# Designing a minibinder against D-aminoacyl-tRNA deacylase

How can a small protein hold on to a surface that is partly backbone, partly hydrocarbon and partly positive charge? That is the problem posed by this site on D-aminoacyl-tRNA deacylase from a Marinimicrobia bacterium. A strand offers hydrogen bonds, nonpolar side chains lie beside it, and lysines and an arginine line the border.

The target sequence is: MRLVVQRVDEAFTTLDGVVENRIARGLLIFVAVEDNDTFEKVHKMALKVLKLRIFNDVSSKMNYSVQDIKGELLIISQFTLLADCLRGNRPSFLRSGEPIHAKKIYNEFVNYTYNETKLIKSGQFGSNIKVHSVNSGPATFIIDM

The starting minibinder, 69 residues long, is: SDEDDEYIIHAIFWLPDLKKTVEFNVPIEDSLKSPDDFEFEADTKDEEVLEEGLKLLKSFIKSFLGLDN

Here is the predicted structure of the unmutated complex.
């Protein structure tokens, strides 16, 4: 699985021009699922993301987690993170998990994260949305598992 | 087992005092016992940029591996 984790001052989704999900300060997380992803790996990744100390303390040092600041999470399914855009532009949909499996793994990531923190919003798997965000920093992290 | 999990981390930091970005590529395993022993590649050879960026990267790796008790 691949995550793109962005520290944000705010983020929201629109579906057909209507705001669907909105967060204030926290993390915007794009998730791409592969066929070999498991619930165990998803649970480990969720806990690691919640514990990341990437928010500034009063001395402007990255010492706080999203949980320490009582920040929110916006989780979005994004299979195109696995696209290979080299010569020929042959995105490997084969790296992208089979849709039924990918939906199960994505939903497990969302549900497990929700059980650890209630400050979460998520996009529906396969939804055609527009994402709006204010990246705080920038602070952007790509985590491949 | 957690020691079998492998990650590749691409981290991008803004360094406000230097007004520069720095990028790191960090292949890492859950089994790493010391947060100072990780290998990395950086997008720069500038010593000042690298030094400031490594402070942020080490903090990130500590929290990612749960070594920041």
């Amino acid at each position: 699985m691949r995550l793109v984790v962005q520290r944000v001052d705010e983020a929201f989704t629109t579906l057909d021009g209507v705001v669907e999900n909105r967060i204030a300060r926290g993390l915007l997380i794009f998730v791409a699922v592969e066929d070999n992803d498991t619930f165990e790996k998803v649970h480990k990744m969720a806990l690691k993301v919640l514990k990341l100390r990437i928010f500034n303390d009063v001395s402007s040092k990255m010492n706080y987690s999203v949980q320490d600041i009582k920040g929110e999470l916006l989780i979005i399914s994004q299979f195109t993170l696995l696209a290979d855009c080299l010569r020929g532009n042959r995105p490997s949909f084969l790296r992208s998990g089979e849709p039924i499996h990918a939906k199960k793994i994505y939903n497990e990531f969302v549900n497990y994260t929700y059980n650890e923190t209630k400050l979460i919003k998520s996009g529906q798997f396969g939804s055609n949305i527009k994402v709006h965000s204010v990246n705080s920093g920038p602070a952007t992290f790509i985590i491949d598992m | 087992s957690d020691e079998d999990d492998e990650y590749i981390i691409h981290a991008i930091f803004w360094l406000p005092d230097l007004k520069k970005t720095v990028e790191f590529n960090v292949p890492i395993e859950d089994s790493l016992k010391s947060p100072d022993d990780f290998e990395f590649e950086a997008d720069t050879k500038d010593e000042e940029v690298l030094e400031e960026g490594l402070k942020l990267l080490k903090s990130f790796i500590k929290s990612f591996l749960g070594l920041d008790n």

Every structure and effect described here is a model's prediction, plausible but untested by experiment.

At the start, the binder's first strand pairs with the target's last, with binder I8, H10 and I12 making backbone hydrogen bonds to target D144, I142 and T140. The binder's helix lays F60 and F64 against a nonpolar patch around target L52. Binder D5, D30 and D68 form salt bridges with target K44, K48 and R53, respectively.

A script chooses the substitutions, all in the binder. Each design is built on the best one so far, the incumbent, and compared with it.

## 1. E6→D/Y7→K/F64→Y

What happens when E6→D and Y7→K in the first strand accompany F64→Y in the helix? The design underperforms in silico by a wide margin and is set aside.

The model cannot place it reliably on the target, so only the old contacts offer clues. Binder Y7 lies against target M45, K48 and M145, and a lysine there would trade a broad ring for a positive charge near K48. Tyrosine at 64 adds a hydroxyl beside target L52 and I143, while binder E6 only grazes the target. The first two changes look costly, but their effects cannot be separated.

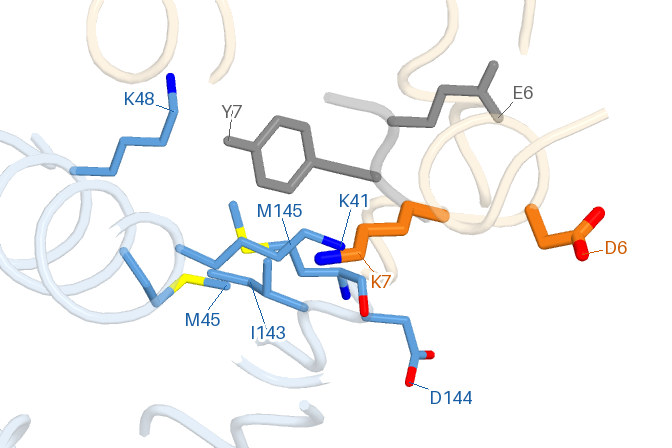
Binder Y7→K and E6→D are overlaid on the incumbent's pose near target M45, K48, D144 and M145, with old side chains gray, new ones orange and target residues blue. Only one of the repeated predictions is pictured each time, with dashes for its possible hydrogen bonds; the text follows the consensus of the predictions, so the two can differ.

## 2. Y7→I/H10→N/L65→Y

How does the binder fare with Y7→I, H10→N and L65→Y? It falls far behind the starting design in silico, with no dependable bound structure.

Isoleucine keeps position 7 nonpolar but may lack the reach to cover both target M45 and M145. Asparagine offers less surface than binder H10 for packing on target I142, and tyrosine adds bulk where binder L65 just brushes target K48. Any of them could contribute.

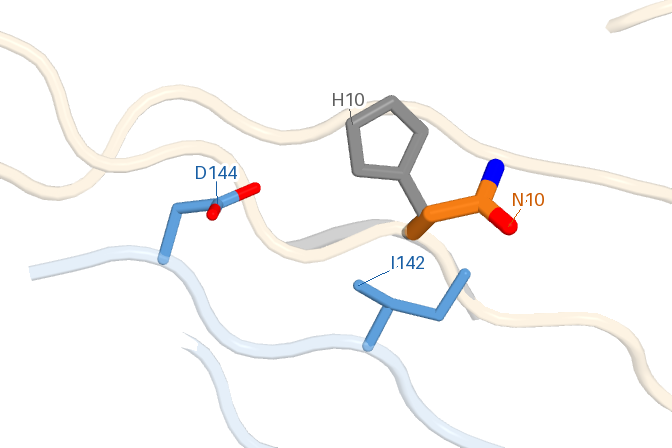
Binder H10→N is overlaid on the incumbent's pose beside target I142 and D144.

## 3. F64→A

What does F64→A do by itself? The design underperforms heavily in silico, and the incumbent stays.

Binder F64 packs against target K48, L52 and I143, and its backbone hydrogen-bonds to K48. Alanine retains the backbone but only a methyl group of the side chain, and the predicted docking becomes uncertain. Because this substitution comes alone, it suggests that the ring supplies important nonpolar packing.

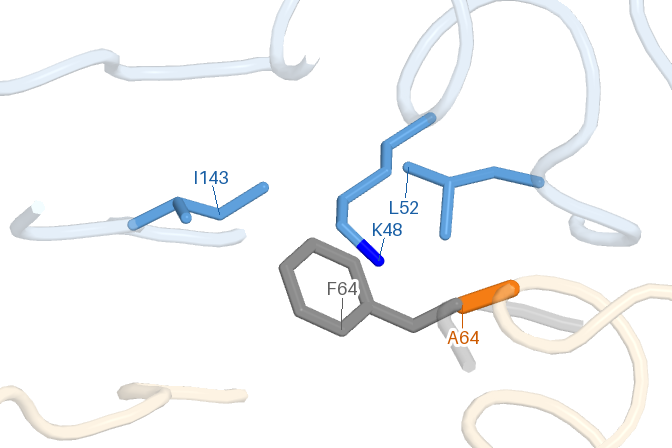
Binder F64→A is superimposed on the incumbent's pose among target K48, L52 and I143.

## 4. E6→Y/I9→Y/L56→V

What comes of two new tyrosines, E6→Y and I9→Y, together with L56→V? In silico, the combination does much worse than the incumbent and yields no trustworthy complex.

Binder E6 and I9 make only glancing contact with the target's strand, I9 near I142 and I143. A large ring at 9 might crowd the paired strands. Valine shortens the binder side chain that rests on target M62, and its branched shape is less suited to a helix. These explanations remain guesses.

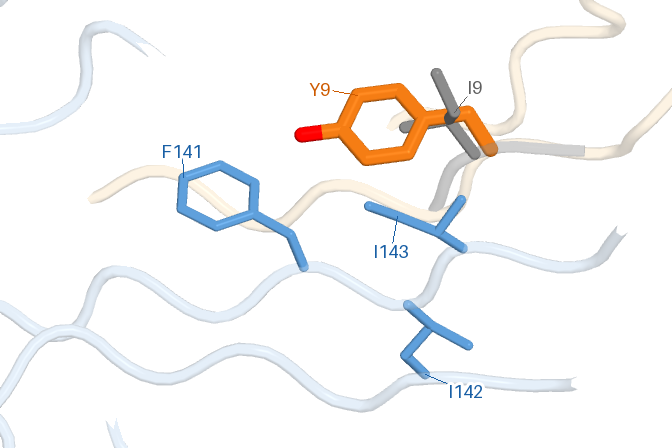
Binder I9→Y is laid onto the incumbent's pose near target F141, I142 and I143.

## 5. H10→N/S59→N

What is the effect of two asparagines, H10→N in the strand and S59→N in the helix? This design also underperforms badly in silico and is dropped.

Binder S59 hydrogen-bonds to the backbone of target M62. Asparagine can form such bonds too, but its polar atoms sit farther out and may not fit the same geometry. With the packing on target I142 also altered, and no reliable structure to inspect, neither substitution can be singled out.

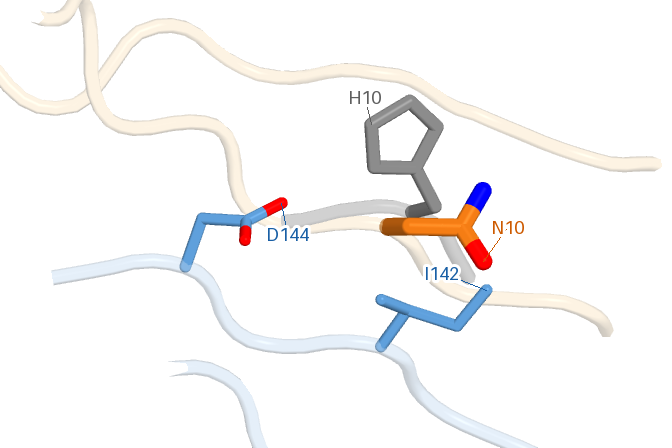
Binder H10→N is shown on the incumbent's pose with target I142 and D144.

## 6. D5→Q/S63→M/F64→Y

How do D5→Q, S63→M and F64→Y work together? The design lands far below the incumbent in silico, and its position on the target is unresolved.

Glutamine removes the charge that pairs binder D5 with target K44. Binder S63 nestles against target L52 and R53 and hydrogen-bonds to the R53 backbone, whereas methionine is longer and has no hydroxyl. Tyrosine again brings a polar group to the nonpolar patch. It has appeared only alongside other substitutions, so its own cost is unknown.

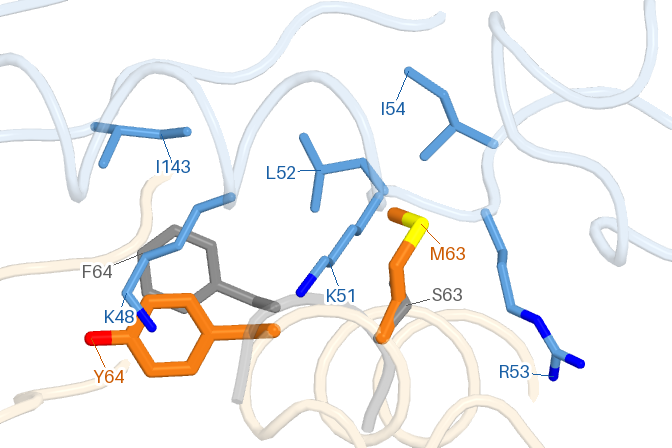
Binder S63→M and F64→Y are overlaid on the incumbent's pose near target K48, L52, R53 and I143.

## 7. H10→M

What happens with H10→M alone? The design underperforms sharply in silico, so the histidine remains.

Binder H10 pairs with target I142 through its backbone and also packs against it. Methionine should be able to do both, yet the model finds no convincing arrangement. The old contacts do not explain the loss, but they show that a nonpolar neighbour is no guarantee that a nonpolar substitution will help.

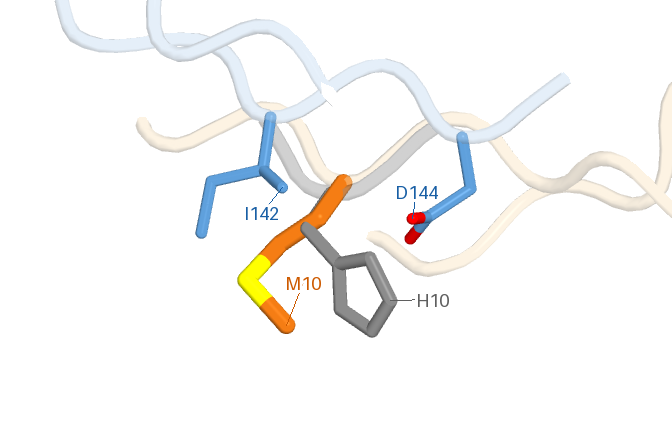
Binder H10→M is placed on the incumbent's pose next to target I142 and D144.

## 8. D2→E/I8→V/F64→L

What about three conservative substitutions, D2→E, I8→V and F64→L? Together they perform far worse in silico and leave the docking in doubt.

Binder D2 hardly reaches target K44, and binder I8 bonds to target D144 through backbone atoms that valine shares. That casts suspicion on leucine, which may fill the space by target L52 and I143 less well than phenylalanine. This agrees with the alanine result, although leucine is not tested alone.

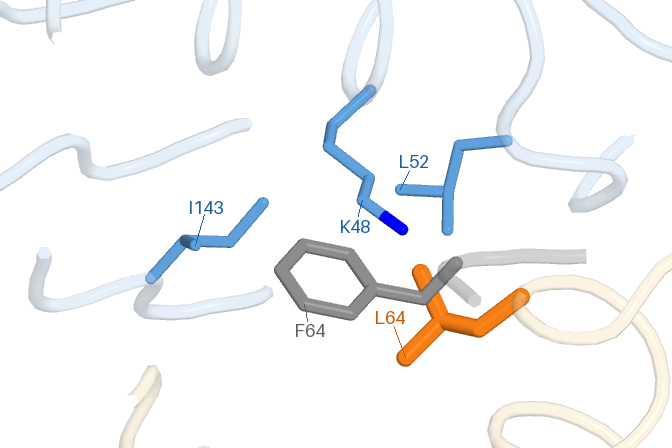
Binder F64→L is shown with target K48, L52 and I143.

## 9. F13→L

How does a ring-to-leucine substitution fare in the strand, as F13→L? It outperforms the starting design in silico by a wide margin and becomes the incumbent.

Binder F13 packs on target M62 and F141. Leucine keeps F141, leaves M62 and picks up target A139. Elsewhere, binder F60 now reaches target I143, while binder Y7 loses touch with target K48. A reasonable inference is that the rigid ring fits awkwardly here, and that a slimmer side chain lets the binder settle better.

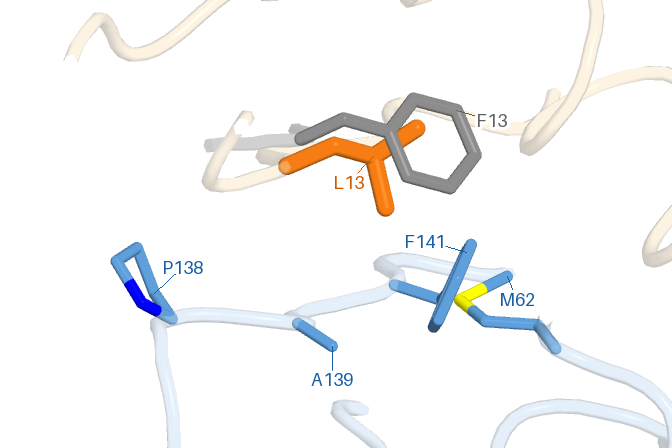
Binder F13→L is shown among target M62, P138, A139 and F141.

## 10. S34→D

Does an added negative charge in a binder loop, S34→D, matter? The design roughly ties the incumbent in silico and is not kept.

Neither side chain makes lasting contact with the target, so the charge has no evident partner. Binder Y7 regains target K48 and binder F64 touches target M45, but these shifts bring no clear benefit.

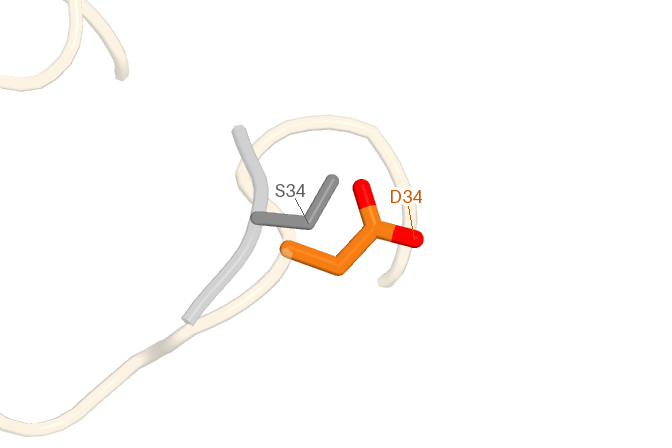
Binder S34→D is shown, with no target residue close enough to draw.

## 11. H10→N

What does H10→N do alone, now that L13 is in place? It plainly underperforms in silico, and the incumbent holds.

This time the complex can be inspected. Asparagine keeps both the backbone bond and the packing with target I142, and binder Y7 and I9 gain contacts with target K48 and I143. The contacts therefore do not account for the decline. Asparagine's low preference for strands may play a part, and it may have contributed in designs 2 and 5.

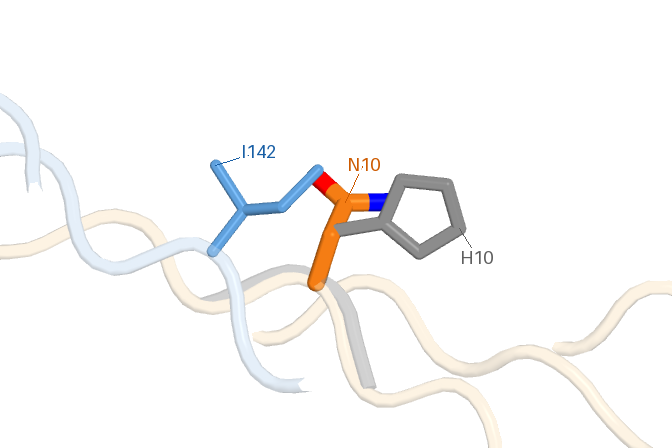
Binder H10→N is shown beside target I142.

## 12. L13→M

How does L13→M compare? The two designs are about level in silico, so leucine stays.

Methionine still packs on target F141 but gives up A139. Binder I12 gains target P138, and binder F60 loses target I143. Since two contacts that arrived with leucine vanish at no clear cost, they are unlikely to be the whole reason for its advantage. What leucine and methionine share is a nonpolar side chain without a ring.

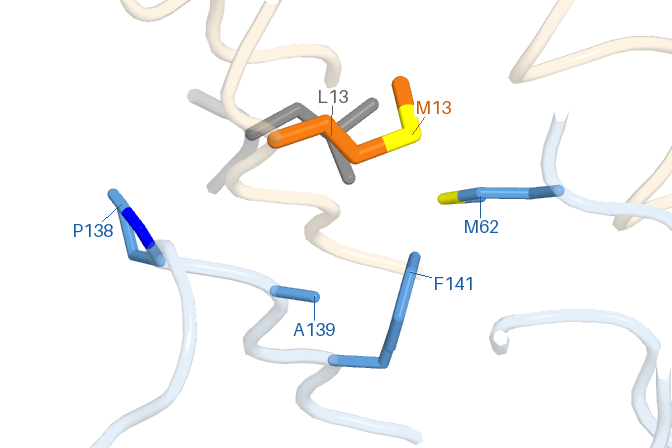
Binder L13→M is shown among target M62, P138, A139 and F141.

## 13. D5→Q/L56→P

What follows from D5→Q in the opening loop and L56→P in the helix? The pair clearly outperforms the incumbent in silico, and both substitutions are carried forward.

Glutamine loses the salt bridge to target K44 but still rests on M145. Proline, despite its tendency to disrupt helices, maintains the packing on target M62. Binder I9 now meets target I143, and binder F64 meets target M45. Closer nonpolar packing may help, although each contact has appeared before without a gain. Neither substitution can claim the credit alone, but the salt bridge from position 5 seems dispensable.

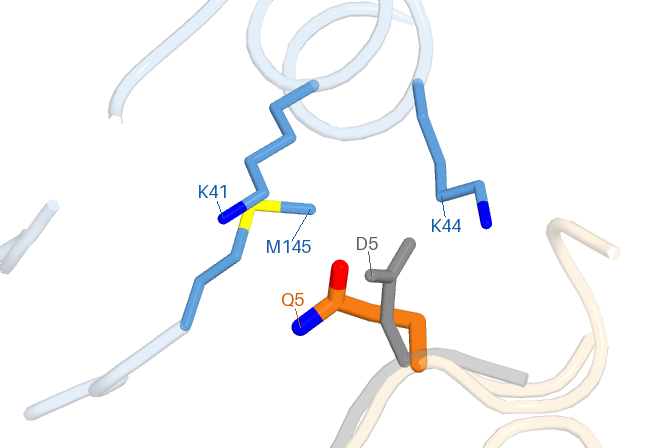
Binder D5→Q is shown near target K41, K44 and M145.

## 14. Y7→F/S59→A/L65→A

What happens when three side chains are trimmed by Y7→F, S59→A and L65→A? The design underperforms severely in silico, with no credible bound arrangement, and is discarded.

Phenylalanine preserves the ring that lies on target M45, K48 and M145, losing only a hydroxyl. Alanine at 59 cannot make serine's side-chain bond to the target M62 backbone. Binder L65 scarcely meets the target but could support the binder's own fold. The lost hydrogen bond is a plausible cause, though not an isolated one.

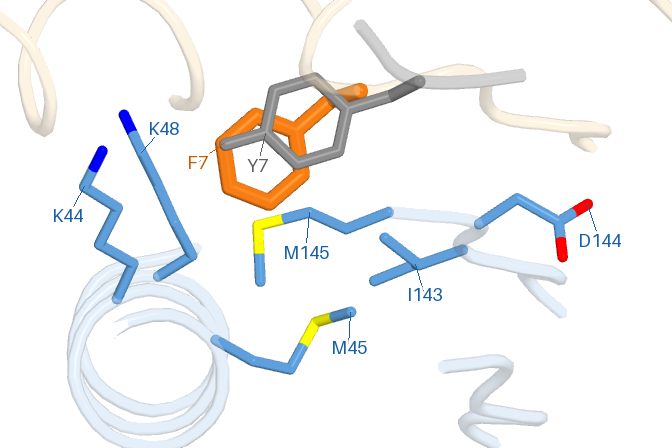
Binder Y7→F is shown near target M45, K48 and M145.

## 15. E29→K

Does reversing a charge in the binder's second strand, E29→K, make a difference? Performance in silico is essentially unchanged, and glutamate is retained.

Neither residue engages the target consistently. Although the neighbouring binder D30 forms a salt bridge, charge at 29 appears to matter little.

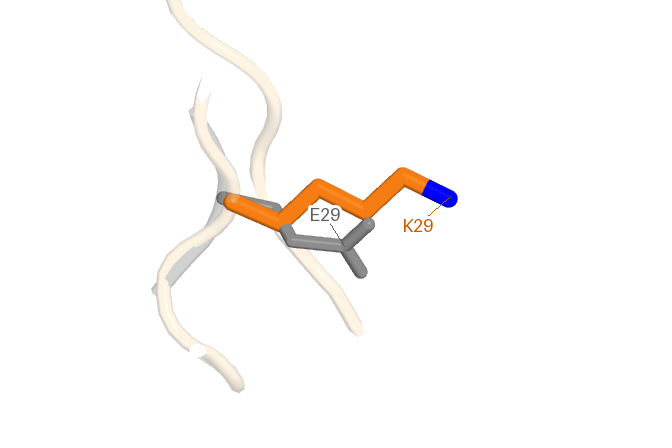
Binder E29→K is shown, with no target residue near enough to appear.

## 16. E6→G/H10→R/P27→R

How does the binder respond to E6→G, H10→R and P27→R? It clearly outperforms the incumbent in silico, and all three substitutions are adopted.

Arginine at 10 preserves the backbone bond and packing with target I142. Glycine, like the glutamate before it, only skims target D144 and M145, and position 27 stays out of steady contact. Binder D2 loses a backbone hydrogen bond to target K44. These contacts offer no explanation for the gain. Removing an acid near target D144 might ease repulsion, or replacing proline might steady the binder's second strand, but no design separates these possibilities.

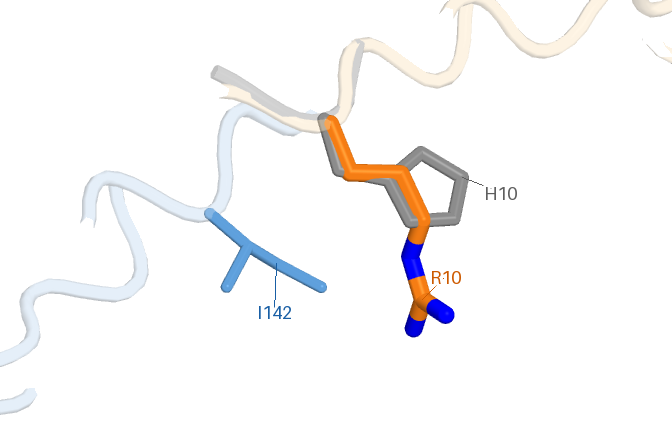
Binder H10→R is shown beside target I142.

## The resulting binder

Design 16 is the best overall. It carries D5→Q/E6→G/H10→R/F13→L/P27→R/L56→P, has a confidently predicted interface and far outperforms the starting design in silico.

Its sequence is: SDEDQGYIIRAILWLPDLKKTVEFNVRIEDSLKSPDDFEFEADTKDEEVLEEGLKPLKSFIKSFLGLDN

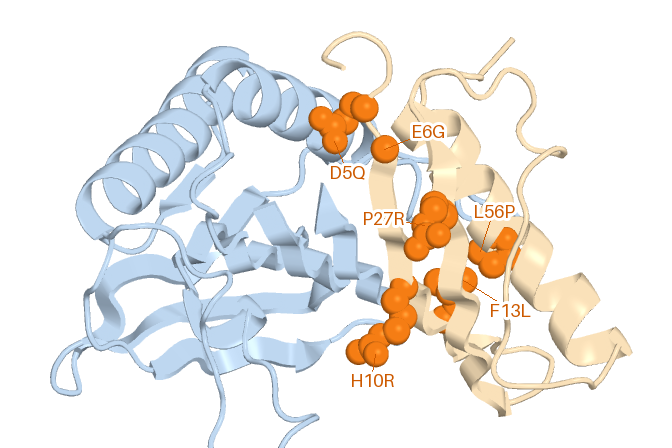
The whole final complex shows the target in pale blue, the binder in pale orange and the side chains that differ from the start as orange spheres.

## What this target wants

The predictions favor a binder strand that pairs with the target's last strand, with binder positions 8, 10, 12 and 14 bonding to the backbone of target D144, I142, T140 and P138. Position 13 does better with leucine or methionine than with phenylalanine against target F141. Position 10 accommodates histidine or, in the final combination, arginine, while asparagine and methionine are each disfavored where tested alone.

The predictions also favor keeping the binder's other aromatic contacts: F64 on target M45, K48, L52 and I143, F60 on target L52, I54, F141 and I143, and Y7 on target M45, K48 and M145. Shrinking F64 to alanine is the clearest thing to avoid. The evidence for Y7 comes only from combined substitutions, and F60 is never varied.

Around this core, the best model has small hydroxyl side chains, binder S59 and S63, bonding to the target backbone at M62 and R53. Replacing them is risky, though neither is tested alone. Binder D30 pairs with target K44 and K48, and binder D68 with target R53, while the charge changes tried at binder positions 29 and 34, which lack steady target contact, bring no predicted benefit.